User: What surface does this nanobody cover on its target, an archaeal ribosomal protein eL8/eL30/eS12/Gadd45 domain-containing protein?

Target: MIDVNKALKDVSKKGTILIGEKQTKAAIKNGSAKLVVMAQNCPSAKPIATLSKEQKVPVYTYPYTGVELGYTCGKNFSVSCLAVLEEGESTILQLVKKRK

Starting nanobody: QVQLQESGGGLVQAGGSLRLSCAASGRLSDLFNVGWYRQAPGKEREFVATINGKLDTYYADSVKGRFTISRDNAKNTVYLQMNSLKPEDTAVYYCAALDFFWYGPPPFGELWDYWGQGTQVTVSS

Predicted complex (target, then binder):
Amino acid sequence: MIDVNKALKDVSKKGTILIGEKQTKAAIKNGSAKLVVMAQNCPSAKPIATLSKEQKVPVYTYPYTGVELGYTCGKNFSVSCLAVLEEGESTILQLVKKRK
Amino acid sequence: QVQLQESGGGLVQAGGSLRLSCAASGRLSDLFNVGWYRQAPGKEREFVATINGKLDTYYADSVKGRFTISRDNAKNTVYLQMNSLKPEDTAVYYCAALDFFWYGPPPFGELWDYWGQGTQVTVSS
Repeated sequence: MIDVNKALKDVSKKGTILIGEKQTKAAIKNGSAKLVVMAQNCPSAKPIATLSKEQKVPVYTYPYTGVELGYTCGKNFSVSCLAVLEEGESTILQLVKKRK
Repeated sequence: QVQLQESGGGLVQAGGSLRLSCAASGRLSDLFNVGWYRQAPGKEREFVATINGKLDTYYADSVKGRFTISRDNAKNTVYLQMNSLKPEDTAVYYCAALDFFWYGPPPFGELWDYWGQGTQVTVSS
């Protein structure tokens, strides 16, 4: 099992992420998002989930609030949702591998 | 193409128990999420419980502590153990499945790919 907190921190520092509802939706629509991460209390959960499913982008629901997700990503602000475009050296995409 | 078939519904007295089963025609181990919804007369369909391929479970507050969802991939079946049943649990119970990775409770019903036909549960007082 991967260390999700470390993986989120690593992808924020060494990978490429886009933060916020508008940037997350855009990344889903243009095909650049590899993973969507949403805080448990994300106010845009329904429209983002619908779009992610249509574009076949996996979703990870972070089990805590946007304040906590922000801290985990090394930010001084709340993060309700984000898109991972490039994992860099992060293991974050291991969360969404389909079991055989 | 997955087909879902519920069974185990029926009439039970308050305080009793029932175990619902949901048999899948495809490989259940390939489905990321399986869940149960219910619909009482005159109400909208509501979330009851989900279990994903990593065996994480999520429950509606109204059933937490009384209902347990499980899956047996070898038997290609998902179960809902319902204990301490109350008259307000009376509803048609639907099995649903989603072949899309979602960690955590899905936010709404139209996200689900496959639905069963439903099985009636009636809890008498």

Reply: It covers an exposed strand around target Val59 to Thr61, a neighbouring helix bearing Lys46 and Lys53, and nearby loops, almost entirely through CDR3. The structures and binding outcomes here are all computed, with no measurements behind them.

User: Does the nanobody's p.Phe100Ile mutant lose affinity for the target?

Reply: No, predicted affinity is about the same, so the start remains the current lead. In CDR3, Phe100 lies against target Ser52, Lys53 and Lys56 through Val59. Isoleucine, also hydrophobic, reaches all but Val59, while binder Asp99 gains a salt bridge to target Lys56.

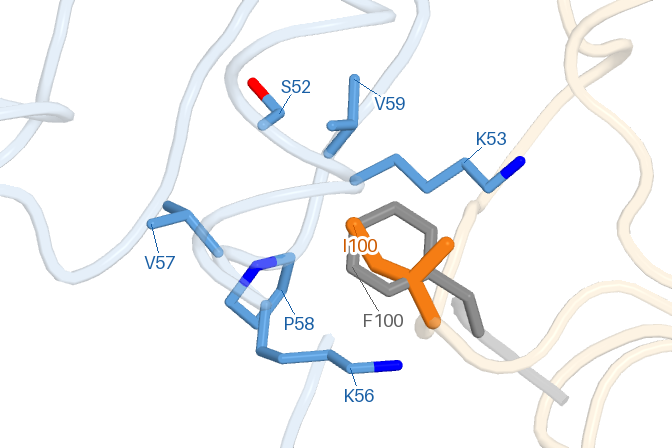
Binder p.Phe100Ile, with the old side chain gray and the new one orange, beside target Ser52, Lys53 and Lys56 through Val59 in blue. These views use one predicted model apiece and draw its polar contacts as dashes; only those that persist from model to model count as bonds in the text.

User: Does p.Trp102Phe retain less affinity than the current lead?

Reply: No, it is predicted to retain about as much, and the lead stays. CDR3's Trp102 touches target Met38, Ala49 and Val59 and hydrogen-bonds to Thr61. Phenylalanine keeps only the Val59 contact, so a smaller aromatic ring seems sufficient.

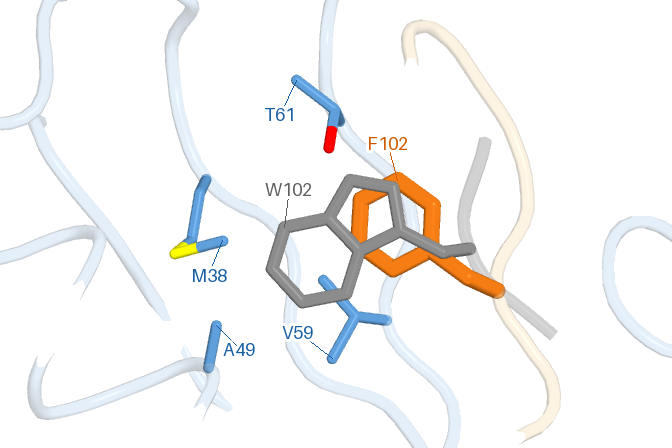
Binder p.Trp102Phe beside target Met38, Ala49, Val59 and Thr61.

User: Is p.Trp102Leu/p.Leu111Glu something I'd regret ordering?

Reply: Probably; predicted binding gets far worse. Leu111, also in CDR3, normally rests against target Lys53. The mutant cannot be placed reliably, so its contacts are unknown. Losing the aromatic ring, replacing a hydrophobic side chain with a charge, or both could be responsible.

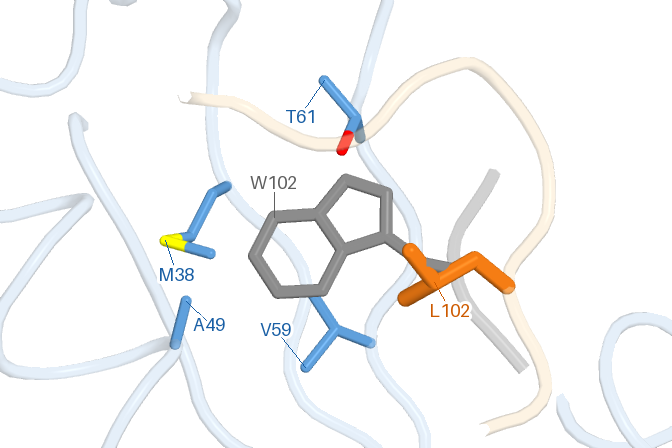
Binder p.Trp102Leu with target Met38, Ala49, Val59 and Thr61.

User: Assume p.Phe108Leu is introduced. Is binding predicted to drop?

Reply: No, it is predicted to stay level, leaving the lead unchanged. Phe108 in CDR3 covers Lys46, Ala49 and Thr50 on the target helix, whereas leucine reaches only Lys46. A new hydrogen bond from binder Lys54 to the backbone of target Gln94 may compensate.

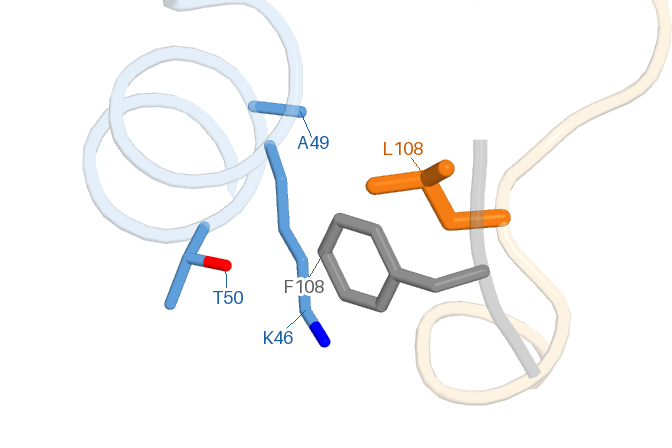
Binder p.Phe108Leu beside target Lys46, Ala49 and Thr50.

User: Does p.Phe32Tyr/p.Trp102Tyr lose affinity?

Reply: No, modelled affinity is preserved, though neither mutation is kept. In CDR1, Tyr32 leans on target Lys98 just as phenylalanine does. Binder Tyr102 gives up target Met38 and Ala49 but retains Val59 and a hydrogen bond to Thr61, consistent with one polar aromatic replacing another.

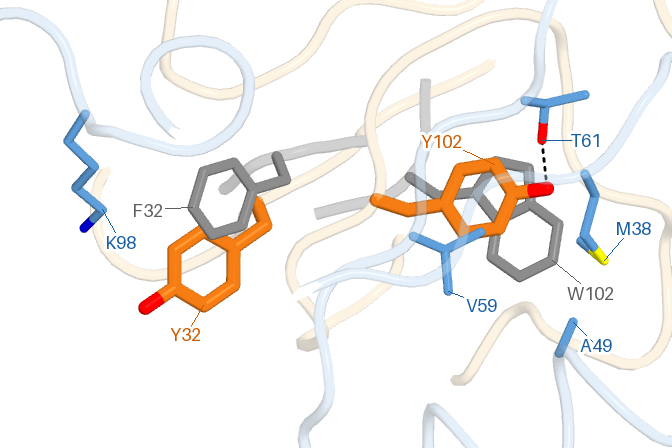
Binder p.Phe32Tyr/p.Trp102Tyr with target Met38, Ala49, Val59, Thr61 and Lys98.

User: Does p.Gly53Trp/p.Gly104Asn retain less affinity than the current lead?

Reply: No, it is predicted to hold more, and it becomes the current lead. Gly53 in CDR2 has no lasting target contact, while tryptophan spreads over target Val96 and Lys98 and hydrogen-bonds to the Lys97 backbone. In CDR3, Gly104 only grazes target Thr61, while asparagine makes a backbone hydrogen bond to it. Binder Phe100 loses target Pro58. The surface newly covered by tryptophan plausibly helps, but this pair alone cannot assign credit.

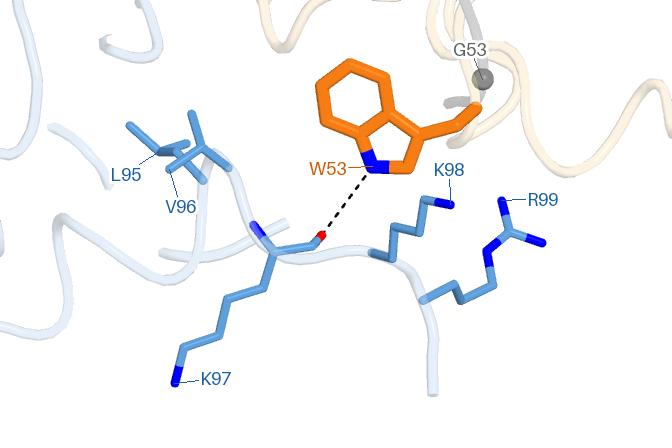
Binder p.Gly53Trp beside target Leu95 through Arg99.

User: Would I regret ordering p.Leu98Tyr/p.Asp113Trp?

Reply: Probably; computed binding is far worse. Both CDR3 positions engage target Lys53 in the lead, Leu98 through packing and Asp113 through a salt bridge. The mutant has no dependable bound structure, but it removes that lysine's charge partner and may crowd the site with large rings.

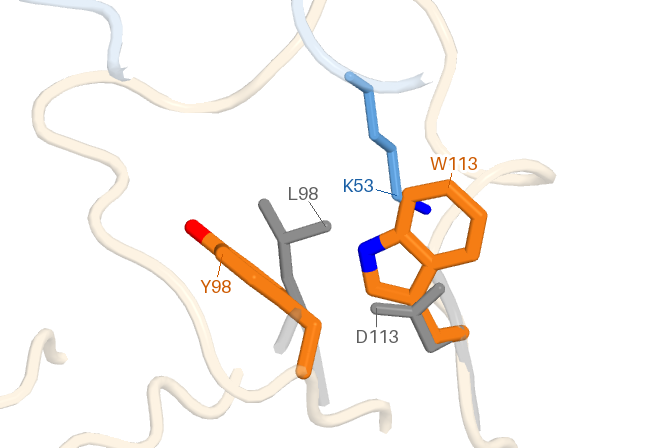
Binder p.Leu98Tyr/p.Asp113Trp, overlaid on the current lead's pose, near target Lys53.

User: With p.Leu111Val/p.Asp113Ser, is binding predicted to drop?

Reply: Yes, it is predicted to drop. In the lead, binder Leu111 touches target Ala49 and Thr50 and hydrogen-bonds through its backbone to Lys53. The shorter valine hardly reaches the helix, and neutral serine cannot replace the Asp113 salt bridge. Binder Leu98 and Phe100 also lose contacts, suggesting that the pair loosens the surrounding interface.

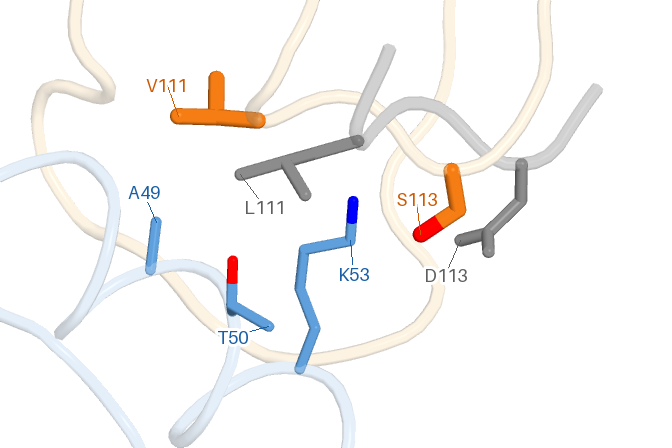
Binder p.Leu111Val/p.Asp113Ser beside target Ala49, Thr50 and Lys53.

User: Does p.Phe32Asp lose affinity?

Reply: No, predicted affinity holds, and the lead is unchanged. The ring's contact with target Lys98 disappears, and aspartate finds no steady partner despite its complementary charge. Binder Trp53 also loses its hydrogen bond to target Lys97, so both interactions appear dispensable.

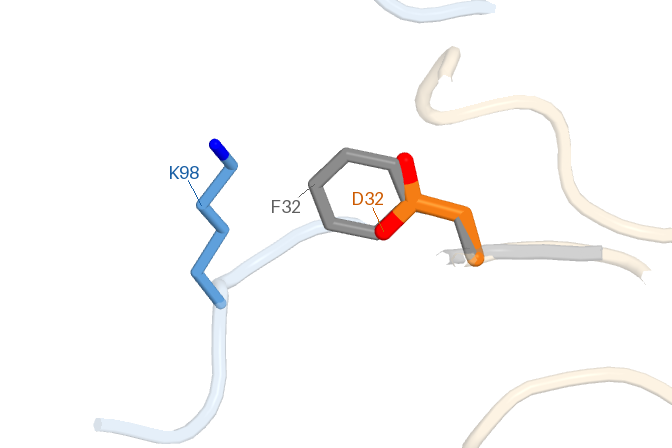
Binder p.Phe32Asp near target Lys98.

User: Does p.Trp53Arg/p.Tyr103Gly retain less affinity than the current lead?

Reply: Yes, it is expected to retain less. Arginine only brushes target Lys97 and Lys98, whose positive charges may repel it. CDR3's Tyr103 normally touches target Met1 and Tyr60 and pairs backbone to backbone with Val59 and Thr61, and flexible glycine gives up that pairing. The nanobody shifts, and its Phe101 loses its own backbone bond to target Val59. Either mutation could contribute.

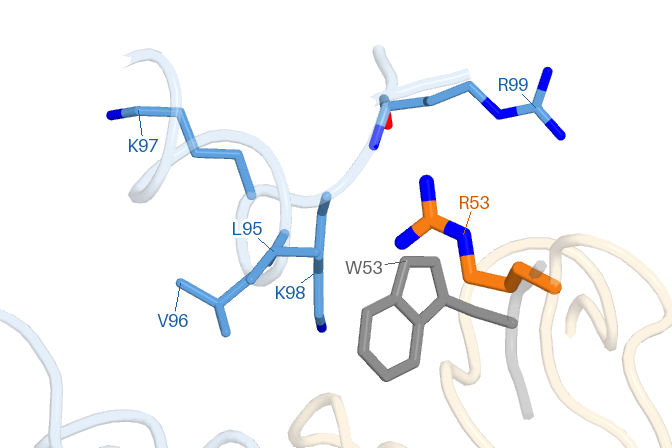
Binder p.Trp53Arg beside target Leu95 through Arg99.

User: Is p.Leu98Asp/p.Phe108Met an order I'd regret?

Reply: Probably; predicted binding gets worse. In the lead, binder Leu98 meets target Lys53, and binder Phe108 meets target Ala45 and Lys46. The mutant's placement is too uncertain to compare. Since position 108 tolerates leucine in the starting design, the charge at 98 is the likelier cause, though it is not isolated.

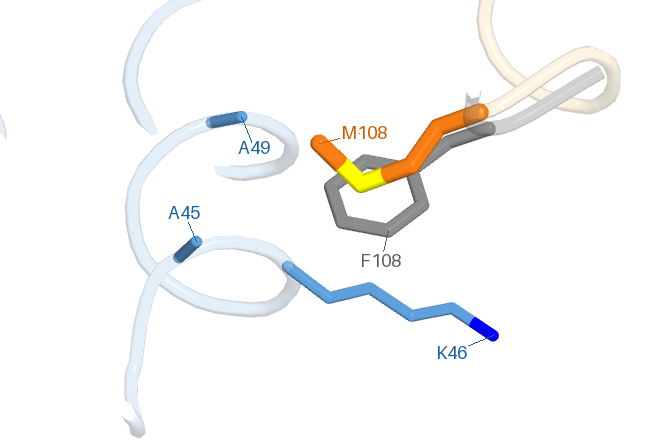
Binder p.Phe108Met with target Ala45, Lys46 and Ala49.

User: Suppose p.Trp102Phe goes into this lead. Is binding predicted to fall?

Reply: No, it is predicted to stay level, and tryptophan remains. This time phenylalanine preserves the packing against target Met38, Ala49 and Val59. It lacks the ring nitrogen and loses the hydrogen bond to target Thr61, which again seems to matter little.

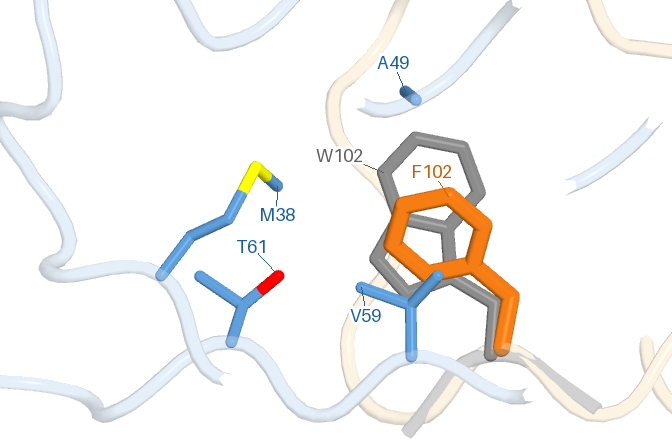
Binder p.Trp102Phe among target Met38, Ala49, Val59 and Thr61.

User: Does p.Leu98Lys/p.Tyr103Val lose affinity?

Reply: Yes, the predicted loss is large. No trustworthy bound arrangement emerges, so the reasons are inferred. One mutation puts a positive charge where leucine meets target Lys53, and the other removes the ring that lies against target Met1 and Tyr60.

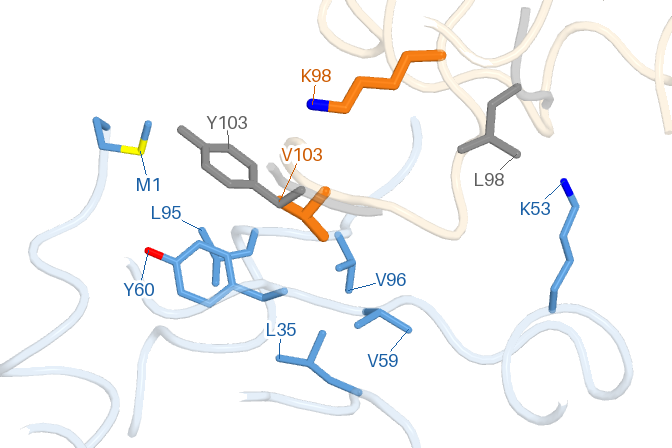
Binder p.Leu98Lys/p.Tyr103Val with target residues including Met1, Lys53, Val59 and Tyr60.

User: Does p.Phe101Leu retain less affinity than the current lead?

Reply: No, it holds more in the predictions and becomes the current lead. CDR3's Phe101 touches target Pro58, Val96, Lys97 and Lys98. Leucine keeps Pro58 and the backbone pairing with target Val59. A smaller hydrophobic side chain may fit more comfortably, but the contacts alone do not explain the gain.

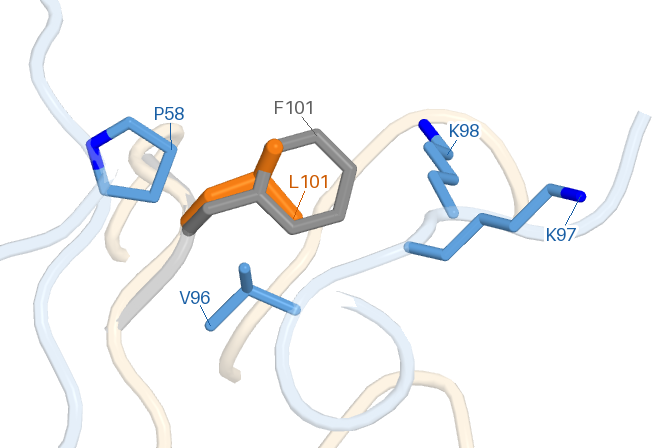
Binder p.Phe101Leu beside target Pro58, Val96, Lys97 and Lys98.

User: Would I regret ordering p.Leu98Lys alone?

Reply: Probably; modelled binding gets far worse. Although the mutant cannot be positioned with confidence, this single change is enough for the loss. Leucine offers target Lys53 a nonpolar neighbour, whereas lysine would bring like charges together. The aspartate-containing pair also fares poorly, so burying either charge here may be costly.

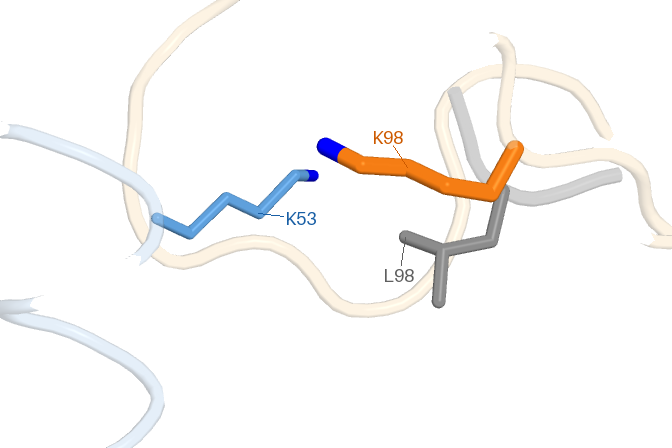
Binder p.Leu98Lys, overlaid on the current lead's pose, near target Lys53.

User: Assume p.Asp30Ser/p.Asn104Gly is introduced. Is binding predicted to drop?

Reply: No, it is predicted to rise, making this the current lead. Neither residue at CDR1 position 30 contacts the target consistently. Restoring Gly104 gives up asparagine's hydrogen bonds to target Thr61, and binder Trp102 loses its bond there too. Meanwhile binder Pro105, Phe108 and Leu111 gain packing against target Thr61, Ala49 and Lys53, respectively. Glycine may let the loop settle differently, though the pair leaves each mutation's share open.

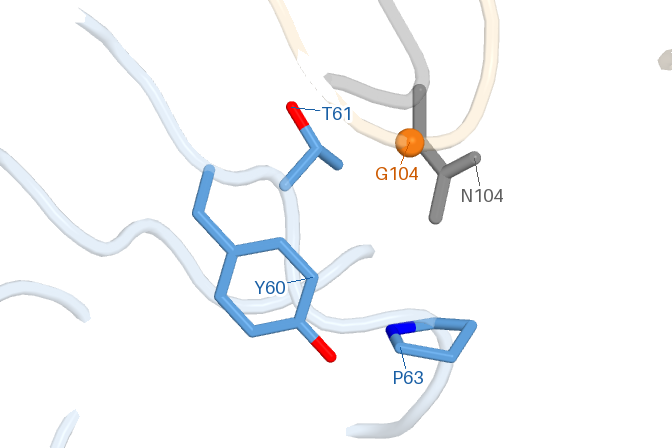
Binder p.Asn104Gly beside target Tyr60, Thr61 and Pro63.

User: Does p.Gly104Asn on its own lose affinity?

Reply: Yes, predicted affinity is lost, so glycine stays. The hydrogen bonds to target Thr61 return, while the packing just gained by binder Pro105, Phe108 and Leu111 disappears. This isolates a preference for glycine and suggests that tryptophan drives the earlier gain from p.Gly53Trp/p.Gly104Asn.

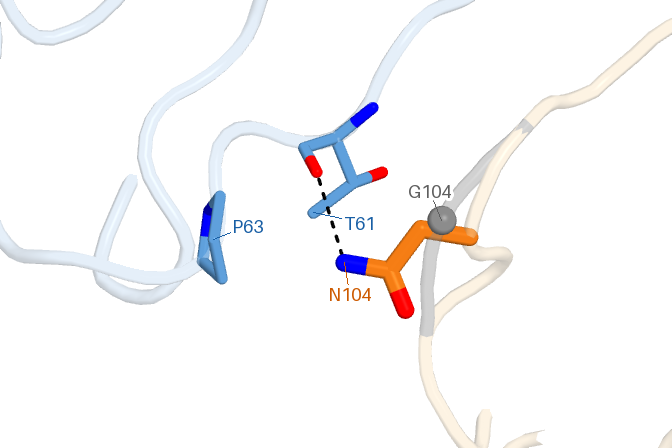
Binder p.Gly104Asn beside target Thr61 and Pro63.

User: Does p.Tyr103Trp retain less affinity than the current lead?

Reply: Yes, it is predicted to retain far less. Like tyrosine, tryptophan pairs with the backbone of target Val59 and Thr61 and touches Tyr60 and Leu95. Binder Phe100 loses target Pro58, and binder Leu101 loses target Lys98, but hydrogen bonding to Thr61 increases. The larger ring may strain the fit, although these contacts do not account for so large a loss.

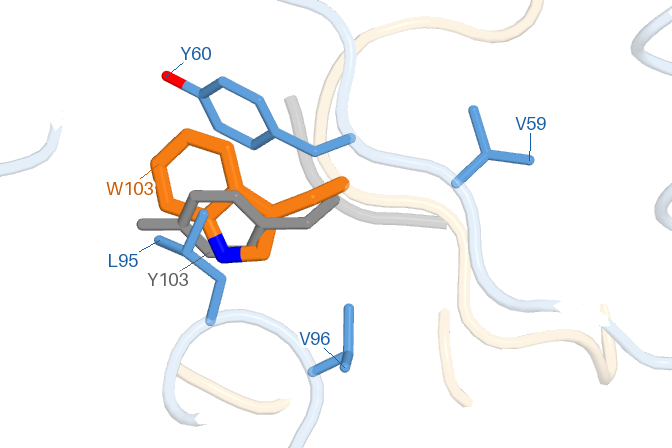
Binder p.Tyr103Trp beside target Val59, Tyr60, Leu95 and Val96.

User: Which design ranks best overall?

Reply: The one carrying p.Asp30Ser/p.Gly53Trp/p.Phe101Leu, which is predicted to bind far better than the start and has a confidently modelled interface.

Its sequence: QVQLQESGGGLVQAGGSLRLSCAASGRLSSLFNVGWYRQAPGKEREFVATINWKLDTYYADSVKGRFTISRDNAKNTVYLQMNSLKPEDTAVYYCAALDFLWYGPPPFGELWDYWGQGTQVTVSS

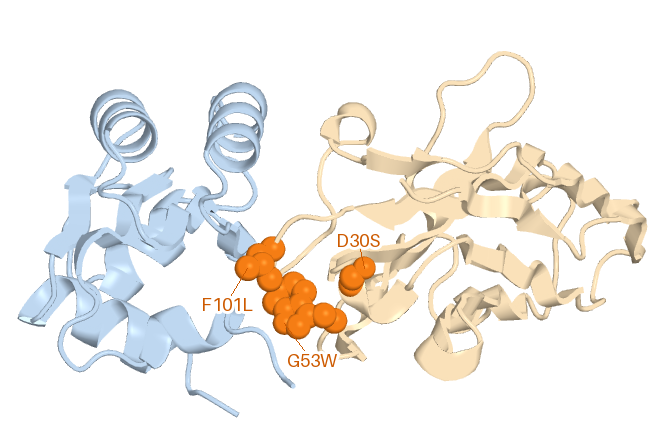
The whole final complex, with the target pale blue, the binder pale orange and the side chains that differ from the start as orange spheres.

User: What does this target want from a binder?

Reply: The predictions favor a CDR3 that pairs its backbone with target Val59 and Thr61 through binder positions 101 and 103. Leucine is preferred to phenylalanine at 101, and tyrosine suits 103. Around them, the binder does well with a hydrophobic residue at 100, an aromatic ring at 102 and glycine at 104.

On the helix, they favor surrounding target Lys53 with nonpolar binder Leu98 and Leu111 and acidic Asp113, although the latter two are only changed in combinations. Binder Trp53 appears to extend the interface usefully onto target Val96 and Lys97, while binder positions 32 and 108 are more forgiving.

The predictions argue against a charge at binder position 98, especially lysine, against tryptophan at 103, and against combinations that strip the ring from 102 or 103. Extra hydrogen bonds to target Thr61 are a poor guide, since a mutant can gain them and still have weaker predicted binding.